A tyrosine flanked by an arginine and an aspartate sits on a helix of the target, the tRNA threonylcarbamoyladenosine biosynthesis protein TsaE from Bacteroidota. A 63-residue minibinder lays two helices against this site. All structures and outcomes here are computed, not measured, however plausible they look.

Target: MKTIHITSQDELPDVAEAVIEALGRRTVVALRGEMGAGKTTLIREIAAQLGATDTVTSPTFAIVNQYKGKGNRRIHHFDFYRINDIREAYDFGYEEYFFSGDLCLVEWPEKIEQLLPENVMTVRITVDSDTARTFEID

Starting binder: NKELRKEVEKRFKSLKDYLLEKFEKLLAESKNKKEVYKLWNRVLERLYAFKRFVMDVIEELEQ

Predicted complex (target, then binder):
């Protein structure tokens, strides 16, 4: 586990780099943190470092957005905030993404705990102050 | 070999669909639905890992 403290969003690229370096063979990243902790902002940085030029926003209604990175690498960005029944994820076909080998960046993984891969990577975001965050990369 | 990869994909989808049908019956009958979803997720993870392994072998043989 690696812990990174930042005091400004200007330092988010360092966090994104650390997440990418820590991935190894893992392809699903579970981002845990309260609303407004910076999950989507970190996802934007990760996608950008992987070469994506897409506009990165939380896919609250669509559940998933797809971005294209360098080398035609596919990146799937999930937001499960609005899921109330885990069956919705099964009906959506989550397994086609989580077990595809493509990178999956998942907001609100708490809504679908049973569906996370055994080797999921966890990033916990703690709000320390208005501008300070602590990232725990597992 | 494009044709072999297509056949593997077809057979994988057939197996997955068959097992999904059995999973739905188990889910409908179960008192512990969370555990059934968890077990099905483990099955799916293994199925996709096996398909990826088979596709890798095919690719190796084509070299």
């Amino acid at each position: 586990m690696k812990t990174i403290h930042i005091t400004s969003q200007d330092e988010l690229p360092d966090v994104a780099e650390a997440v990418i370096e820590a991935l190894g063979r893992r392809t699903v990243v579970a981002l845990r943190g309260e609303m407004g902790a910076g999950k989507t902002t970190l996802i934007r940085e990760i996608a950008a470092q992987l070469g994506a030029t897409d506009t990165v926003t939380s896919p609250t209604f669509a559940i998933v957005n797809q971005y294209k990175g360098k080398g035609n690498r596919r990146i799937h960005h999930f937001d499960f905030y609005r899921i109330n029944d885990i069956r919705e994820a099964y009906d959506f076909g989550y397994e086609e993404y989580f077990f595809s080998g493509d990178l999956c960046l998942v907001e609100w993984p708490e809504k679908i705990e049973q569906l996370l891969p055994e080797n999921v990577m966890t990033v916990r975001i703690t709000v320390d102050s208005d501008t300070a965050r602590t990232f725990e990369i597992d | 070999n494009k044709e072999l990869r297509k056949e593997v994909e077809k057979r994988f989808k057939s197996l997955k669909d068959y097992l999904l049908e059995k999973f739905e019956k188990l889910l409908a009958e179960s008192k512990n639905k969370k555990e059934v979803y968890k077990l099905w997720n483990r099955v799916l993870e293994r199925l996709y890992a096996f398909k990826r392994f088979v596709m890798d072998v095919i690719e190796e043989l084509e070299q």

Each variant edits the reference, the best design so far. Residues numbered above 63 are the target's; the others named are the binder's.

## Variant 1

Problem. L27, on the binder's first helix, only grazes the target's R87. Can L27->D be regarded as beneficial for engaging the target?

Solution. No, it is predicted to be highly detrimental. No reliable binding pose emerges. Leucine may support the binder's own helix packing, which aspartate would suit poorly.

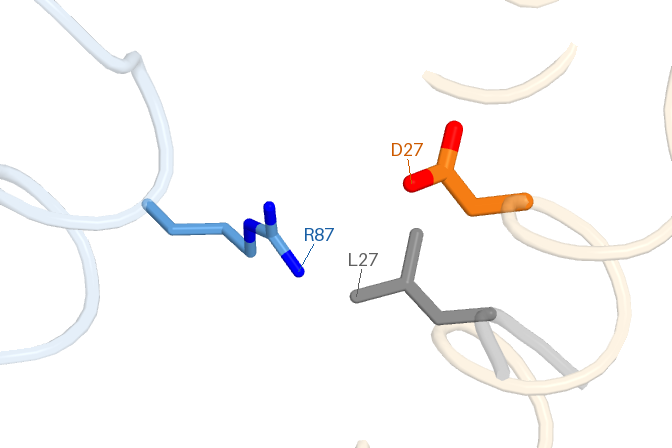
L27->D near R87, with the old side chain gray, the new one orange and target residues blue. Throughout, dashed lines are the polar contacts of just the one model drawn; the description keeps to bonds found in a majority of the models.

## Variant 2

Problem. W40, on the second helix, rests against the target's Y90. Say we engineer W40->F: gain, loss or no real change in binding?

Solution. A predicted gain, and this becomes the reference. Phenylalanine also rests against Y90, so the contacts leave the improvement unexplained.

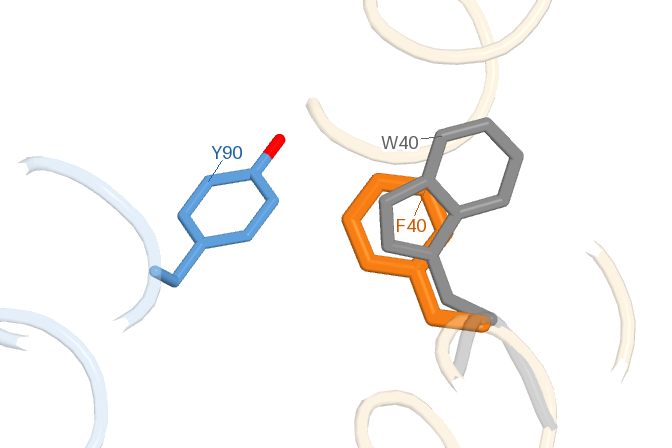
W40->F beside Y90.

## Variant 3

Problem. L20, on the first helix, also lies against Y90. With L20->R, does the binder become less sticky?

Solution. No, it is predicted to be stickier, and R20 is carried forward. Arginine keeps the packing, hydrogen-bonds to Y90's backbone and forms a salt bridge with E95. Its long stem and charged tip probably suit this junction of aromatic and acidic surfaces.

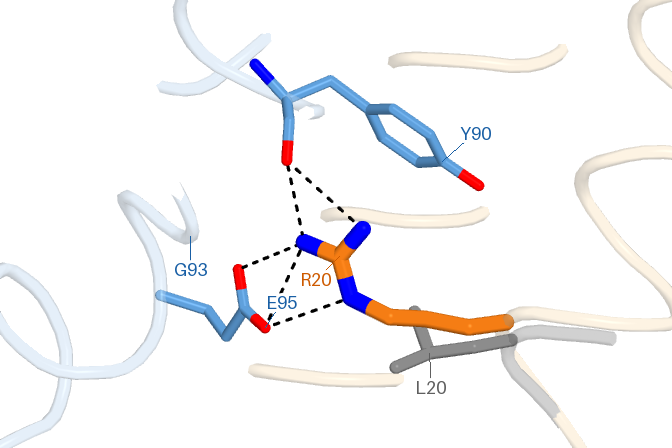
L20->R with Y90, G93 and E95.

## Variant 4

Problem. On the second helix, E45 touches F99, P117 and E118, hydrogen-bonding to E118's backbone despite their like charges. Y48 contacts E95 and F99. Suppose E45->F and Y48->W are introduced together. What happens to binding?

Solution. It is predicted to weaken greatly, with no dependable pose. Added bulk or the lost hydrogen bond could be responsible, but neither edit can be singled out.

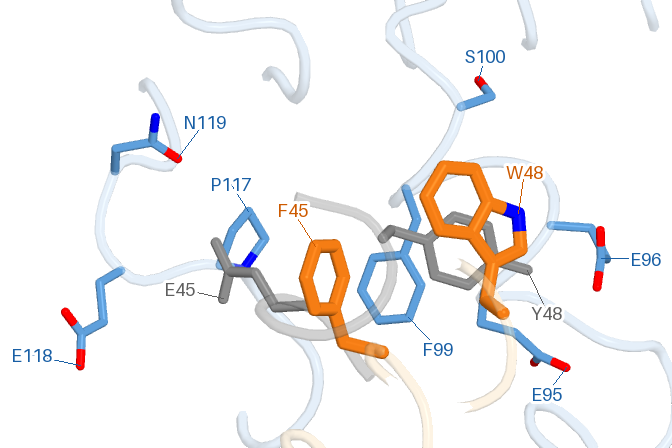
E45->F and Y48->W with E95, E96, F99, P117 and E118.

## Variant 5

Problem. Y48 leans on E95 and F99. Should Y48->F alone bind worse than the reference?

Solution. No, it is expected to bind about the same, and Y48 stays. Phenylalanine keeps both contacts and touches E96, suggesting that the hydroxyl is dispensable.

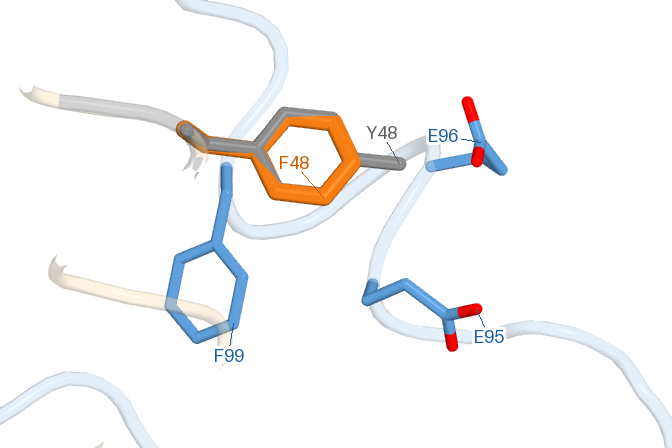
Y48->F with E95, E96 and F99.

## Variant 6

Problem. On the second helix, L44 contacts E95 and F99, while E45 sits against F99, P117 and the like-charged E118. Can L44->M with E45->Q be considered beneficial?

Solution. Yes, the prediction improves, and both edits enter the reference. Methionine keeps leucine's partners; glutamine keeps the packing and the hydrogen bond to E118's backbone. F40 gains contact with E95, while E24 loses Y90. Relief of charge repulsion is a plausible cause, though the edits' contributions cannot be separated.

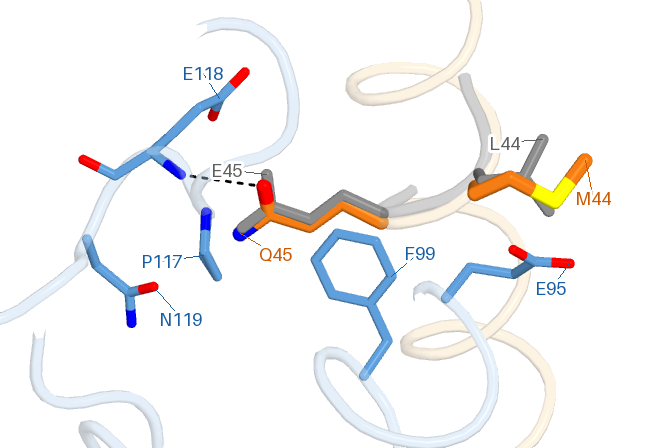
L44->M and E45->Q with E95, F99, P117 and E118.

## Variant 7

Problem. R20 engages Y90's side chain and backbone and pairs with E95. Say we make R20->L: gain, loss or no real change?

Solution. A large predicted loss. Leucine scarcely reaches Y90 and can form neither polar bond. E24 regains a hydrogen bond to Y90, but that apparently cannot replace arginine's interactions.

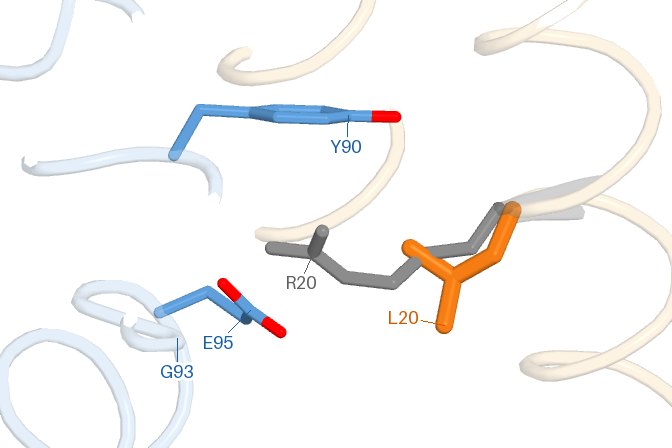
R20->L with Y90, G93 and E95.

## Variant 8

Problem. E24, on the first helix, forms a salt bridge with R87 near the like-charged D91. F40 contacts Y90, Y94 and E95. With E24->Y and F40->W, is the binder less sticky?

Solution. Yes, less sticky in the prediction. Y24 lies against R87, Y90 and D91 and hydrogen-bonds to D91, while W40 keeps phenylalanine's partners. The R87 salt bridge disappears, as does R42's with E118. The larger rings may shift the binder, but this pair alone cannot assign blame.

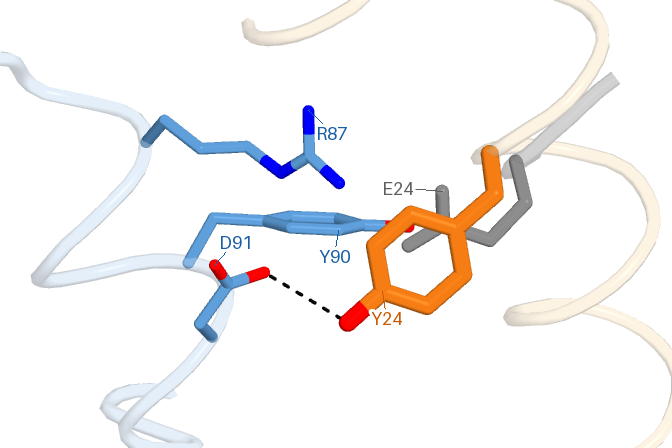
E24->Y with R87, Y90 and D91.

## Variant 9

Problem. R20 bonds to Y90 and E95, and R46, on the second helix, pairs with E118. Suppose R20->L and R46->D are combined. What happens to binding?

Solution. It is expected to weaken sharply. L20 only brushes Y90, and D46 makes no lasting target contact. Since R20->L alone produces a large predicted loss, the cost of reversing the charge at 46 remains unknown.

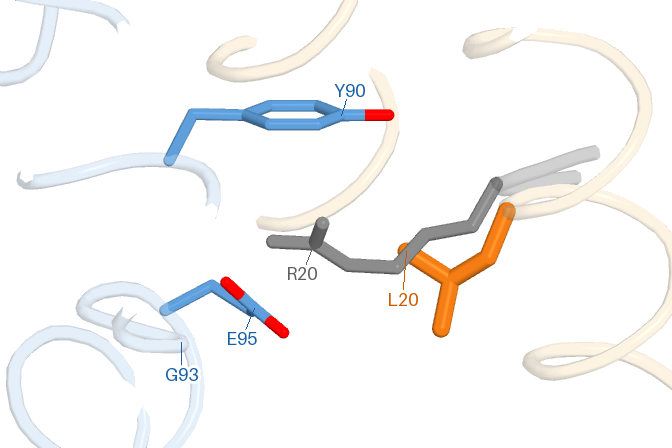
R20->L beside Y90, G93 and E95.

## Variant 10

Problem. E24 pairs with R87 and lies near D91. Should E24->D bind worse than the reference?

Solution. No, predicted binding is about the same, and E24 stays. The shorter acid trades the salt bridge for a hydrogen bond to Y90, so that bridge seems replaceable.

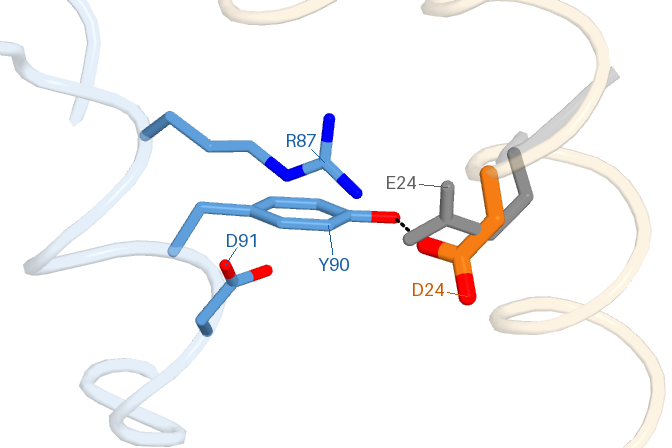
E24->D with R87, Y90 and D91.

## Variant 11

Problem. K38, on the second helix, rests on the target's Q114. Can K38->T be regarded as beneficial?

Solution. No, it is predicted to be inconsequential, and K38 remains. Threonine hardly reaches Q114, and R42's salt bridge lapses. Both contacts probably contribute little.

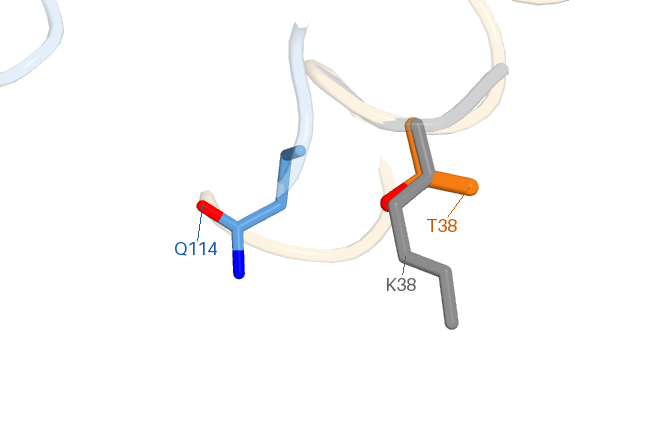
K38->T beside Q114.

## Variant 12

Problem. R42, on the second helix, forms a salt bridge with E118 in a target loop. Say we engineer R42->T: gain, loss or no real change?

Solution. No real change is predicted, so R42 stays. Threonine only skims E118. The bridge may be redundant because R46 also pairs with that glutamate.

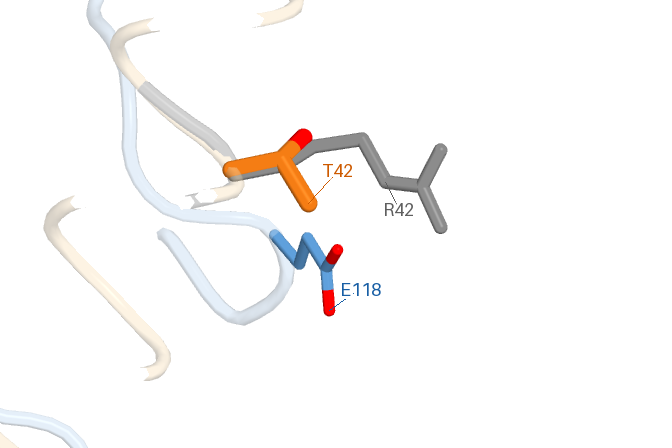
R42->T beside E118.

## Variant 13

Problem. Y37, on the second helix, lies against I86, R87, Y90 and L115. With Y37->H, does the binder become less sticky?

Solution. Yes, it is predicted to be far less sticky. Histidine touches I86, Y90, Q114 and L115 and hydrogen-bonds to Y90, but loses R87. The E24–R87 bridge and L27's contact with Y90 also vanish. A smaller, more polar ring probably fills this largely hydrophobic patch poorly.

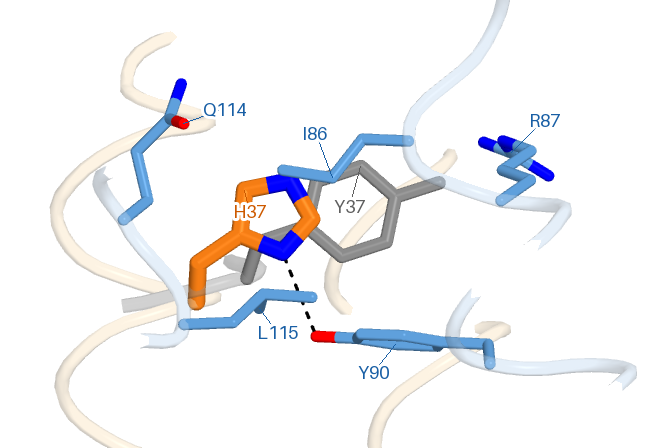
Y37->H with I86, R87, Y90, Q114 and L115.

## Variant 14

Problem. K16, on the first helix, lies along E95 and forms salt bridges with E95 and E96. Suppose K16->R is introduced. What happens to binding?

Solution. It is predicted to weaken. Arginine retains only the E96 bridge, and R42 loses its own with E118. Since the charge is unchanged, lysine's slimmer shape probably fits the acidic pair better.

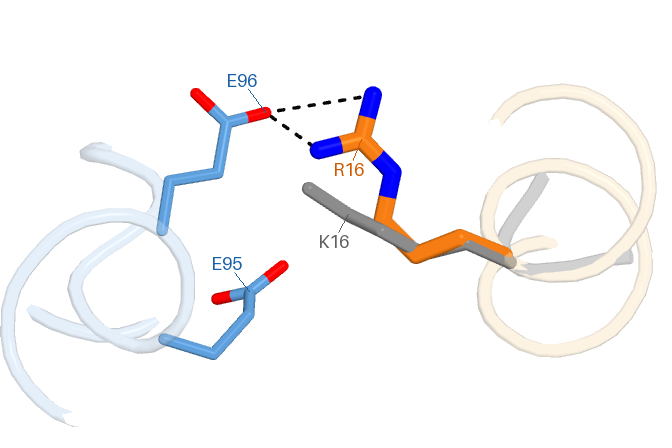
K16->R with E95 and E96.

## Variant 15

Problem. K34, early in the second helix, touches Q114. Should K34->T bind worse than the reference?

Solution. No, it is expected to bind about equally, and K34 is retained. Threonine still touches Q114, so neither length nor charge seems necessary here.

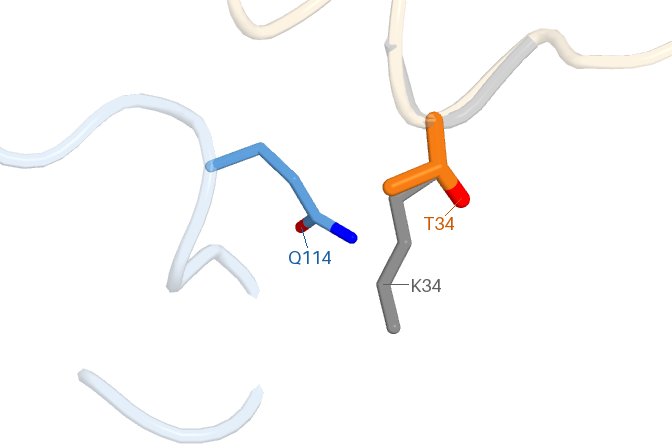
K34->T beside Q114.

## Variant 16

Problem. F40 sits against Y90, Y94 and E95. Can F40->L be considered beneficial?

Solution. No, it is predicted to be detrimental. Leucine keeps both tyrosines but loses E95, and R42's bridge lapses. An aromatic face probably packs better against the tyrosines.

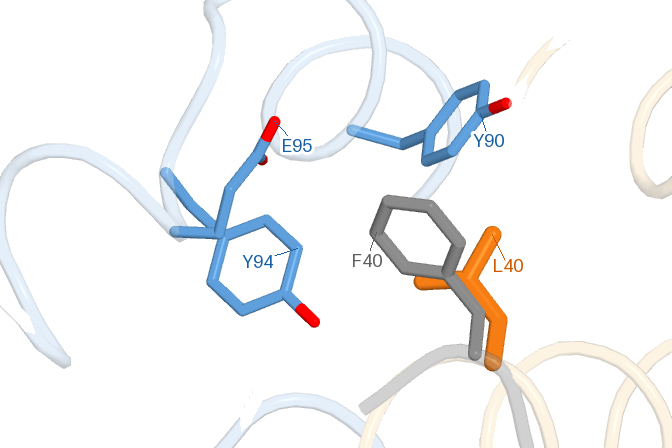
F40->L with Y90, Y94 and E95.

## Variant 17

Problem. Starting again from F40 and its contacts with Y90, Y94 and E95, say we make F40->W alone: gain, loss or no real change?

Solution. No real change is predicted, and F40 stays. Tryptophan keeps the tyrosines and loses E95, as leucine does, suggesting that the ring matters more than that contact. Phenylalanine's advantage in variant 2 thus seems to depend on context, and variant 8's loss points to E24->Y, alone or in combination.

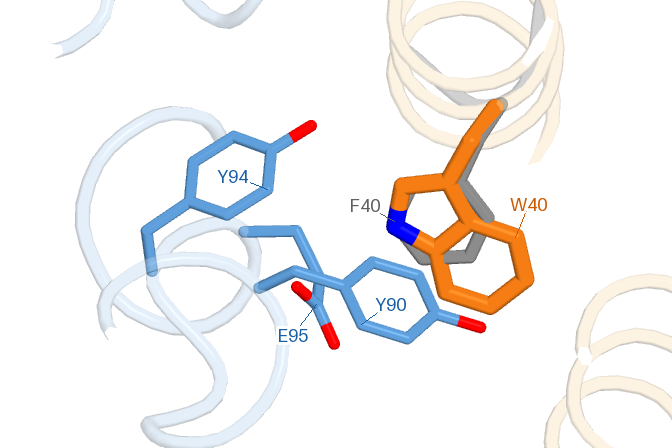
F40->W with Y90, Y94 and E95.

## What the target wants

The best design is variant 6, carrying L20->R, W40->F, L44->M and E45->Q. It is predicted to bind far better than the start, with a confidently modelled interface.

Final binder: NKELRKEVEKRFKSLKDYLREKFEKLLAESKNKKEVYKLFNRVMQRLYAFKRFVMDVIEELEQ

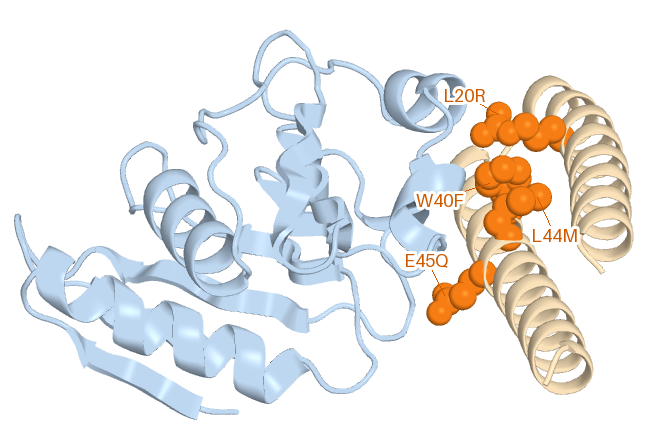
The final complex, with the target pale blue, the binder pale orange and side chains that differ from the start as orange spheres.

The predictions favor a binder that surrounds the target's Y90 with tyrosine at 37, an aromatic ring at 40, leucine at 27 and arginine at 20. That arginine also reaches E95, and lysine at 16 spans E95 and E96. Against F99 and the neighboring loop, they favor methionine at 44 and neutral glutamine at 45, supported only as a pair, with tyrosine or phenylalanine at 48. The binder's N41 hydrogen-bonds to Y94 and the target backbone, but its importance is untested.

Positions 34, 38 and 42 each tolerate threonine, and 24 accepts either acid. The predictions disfavor leucine at 20 or 40, aspartate at 27, histidine at 37, arginine at 16, larger rings at 45 and 48 together, and probably tyrosine at 24.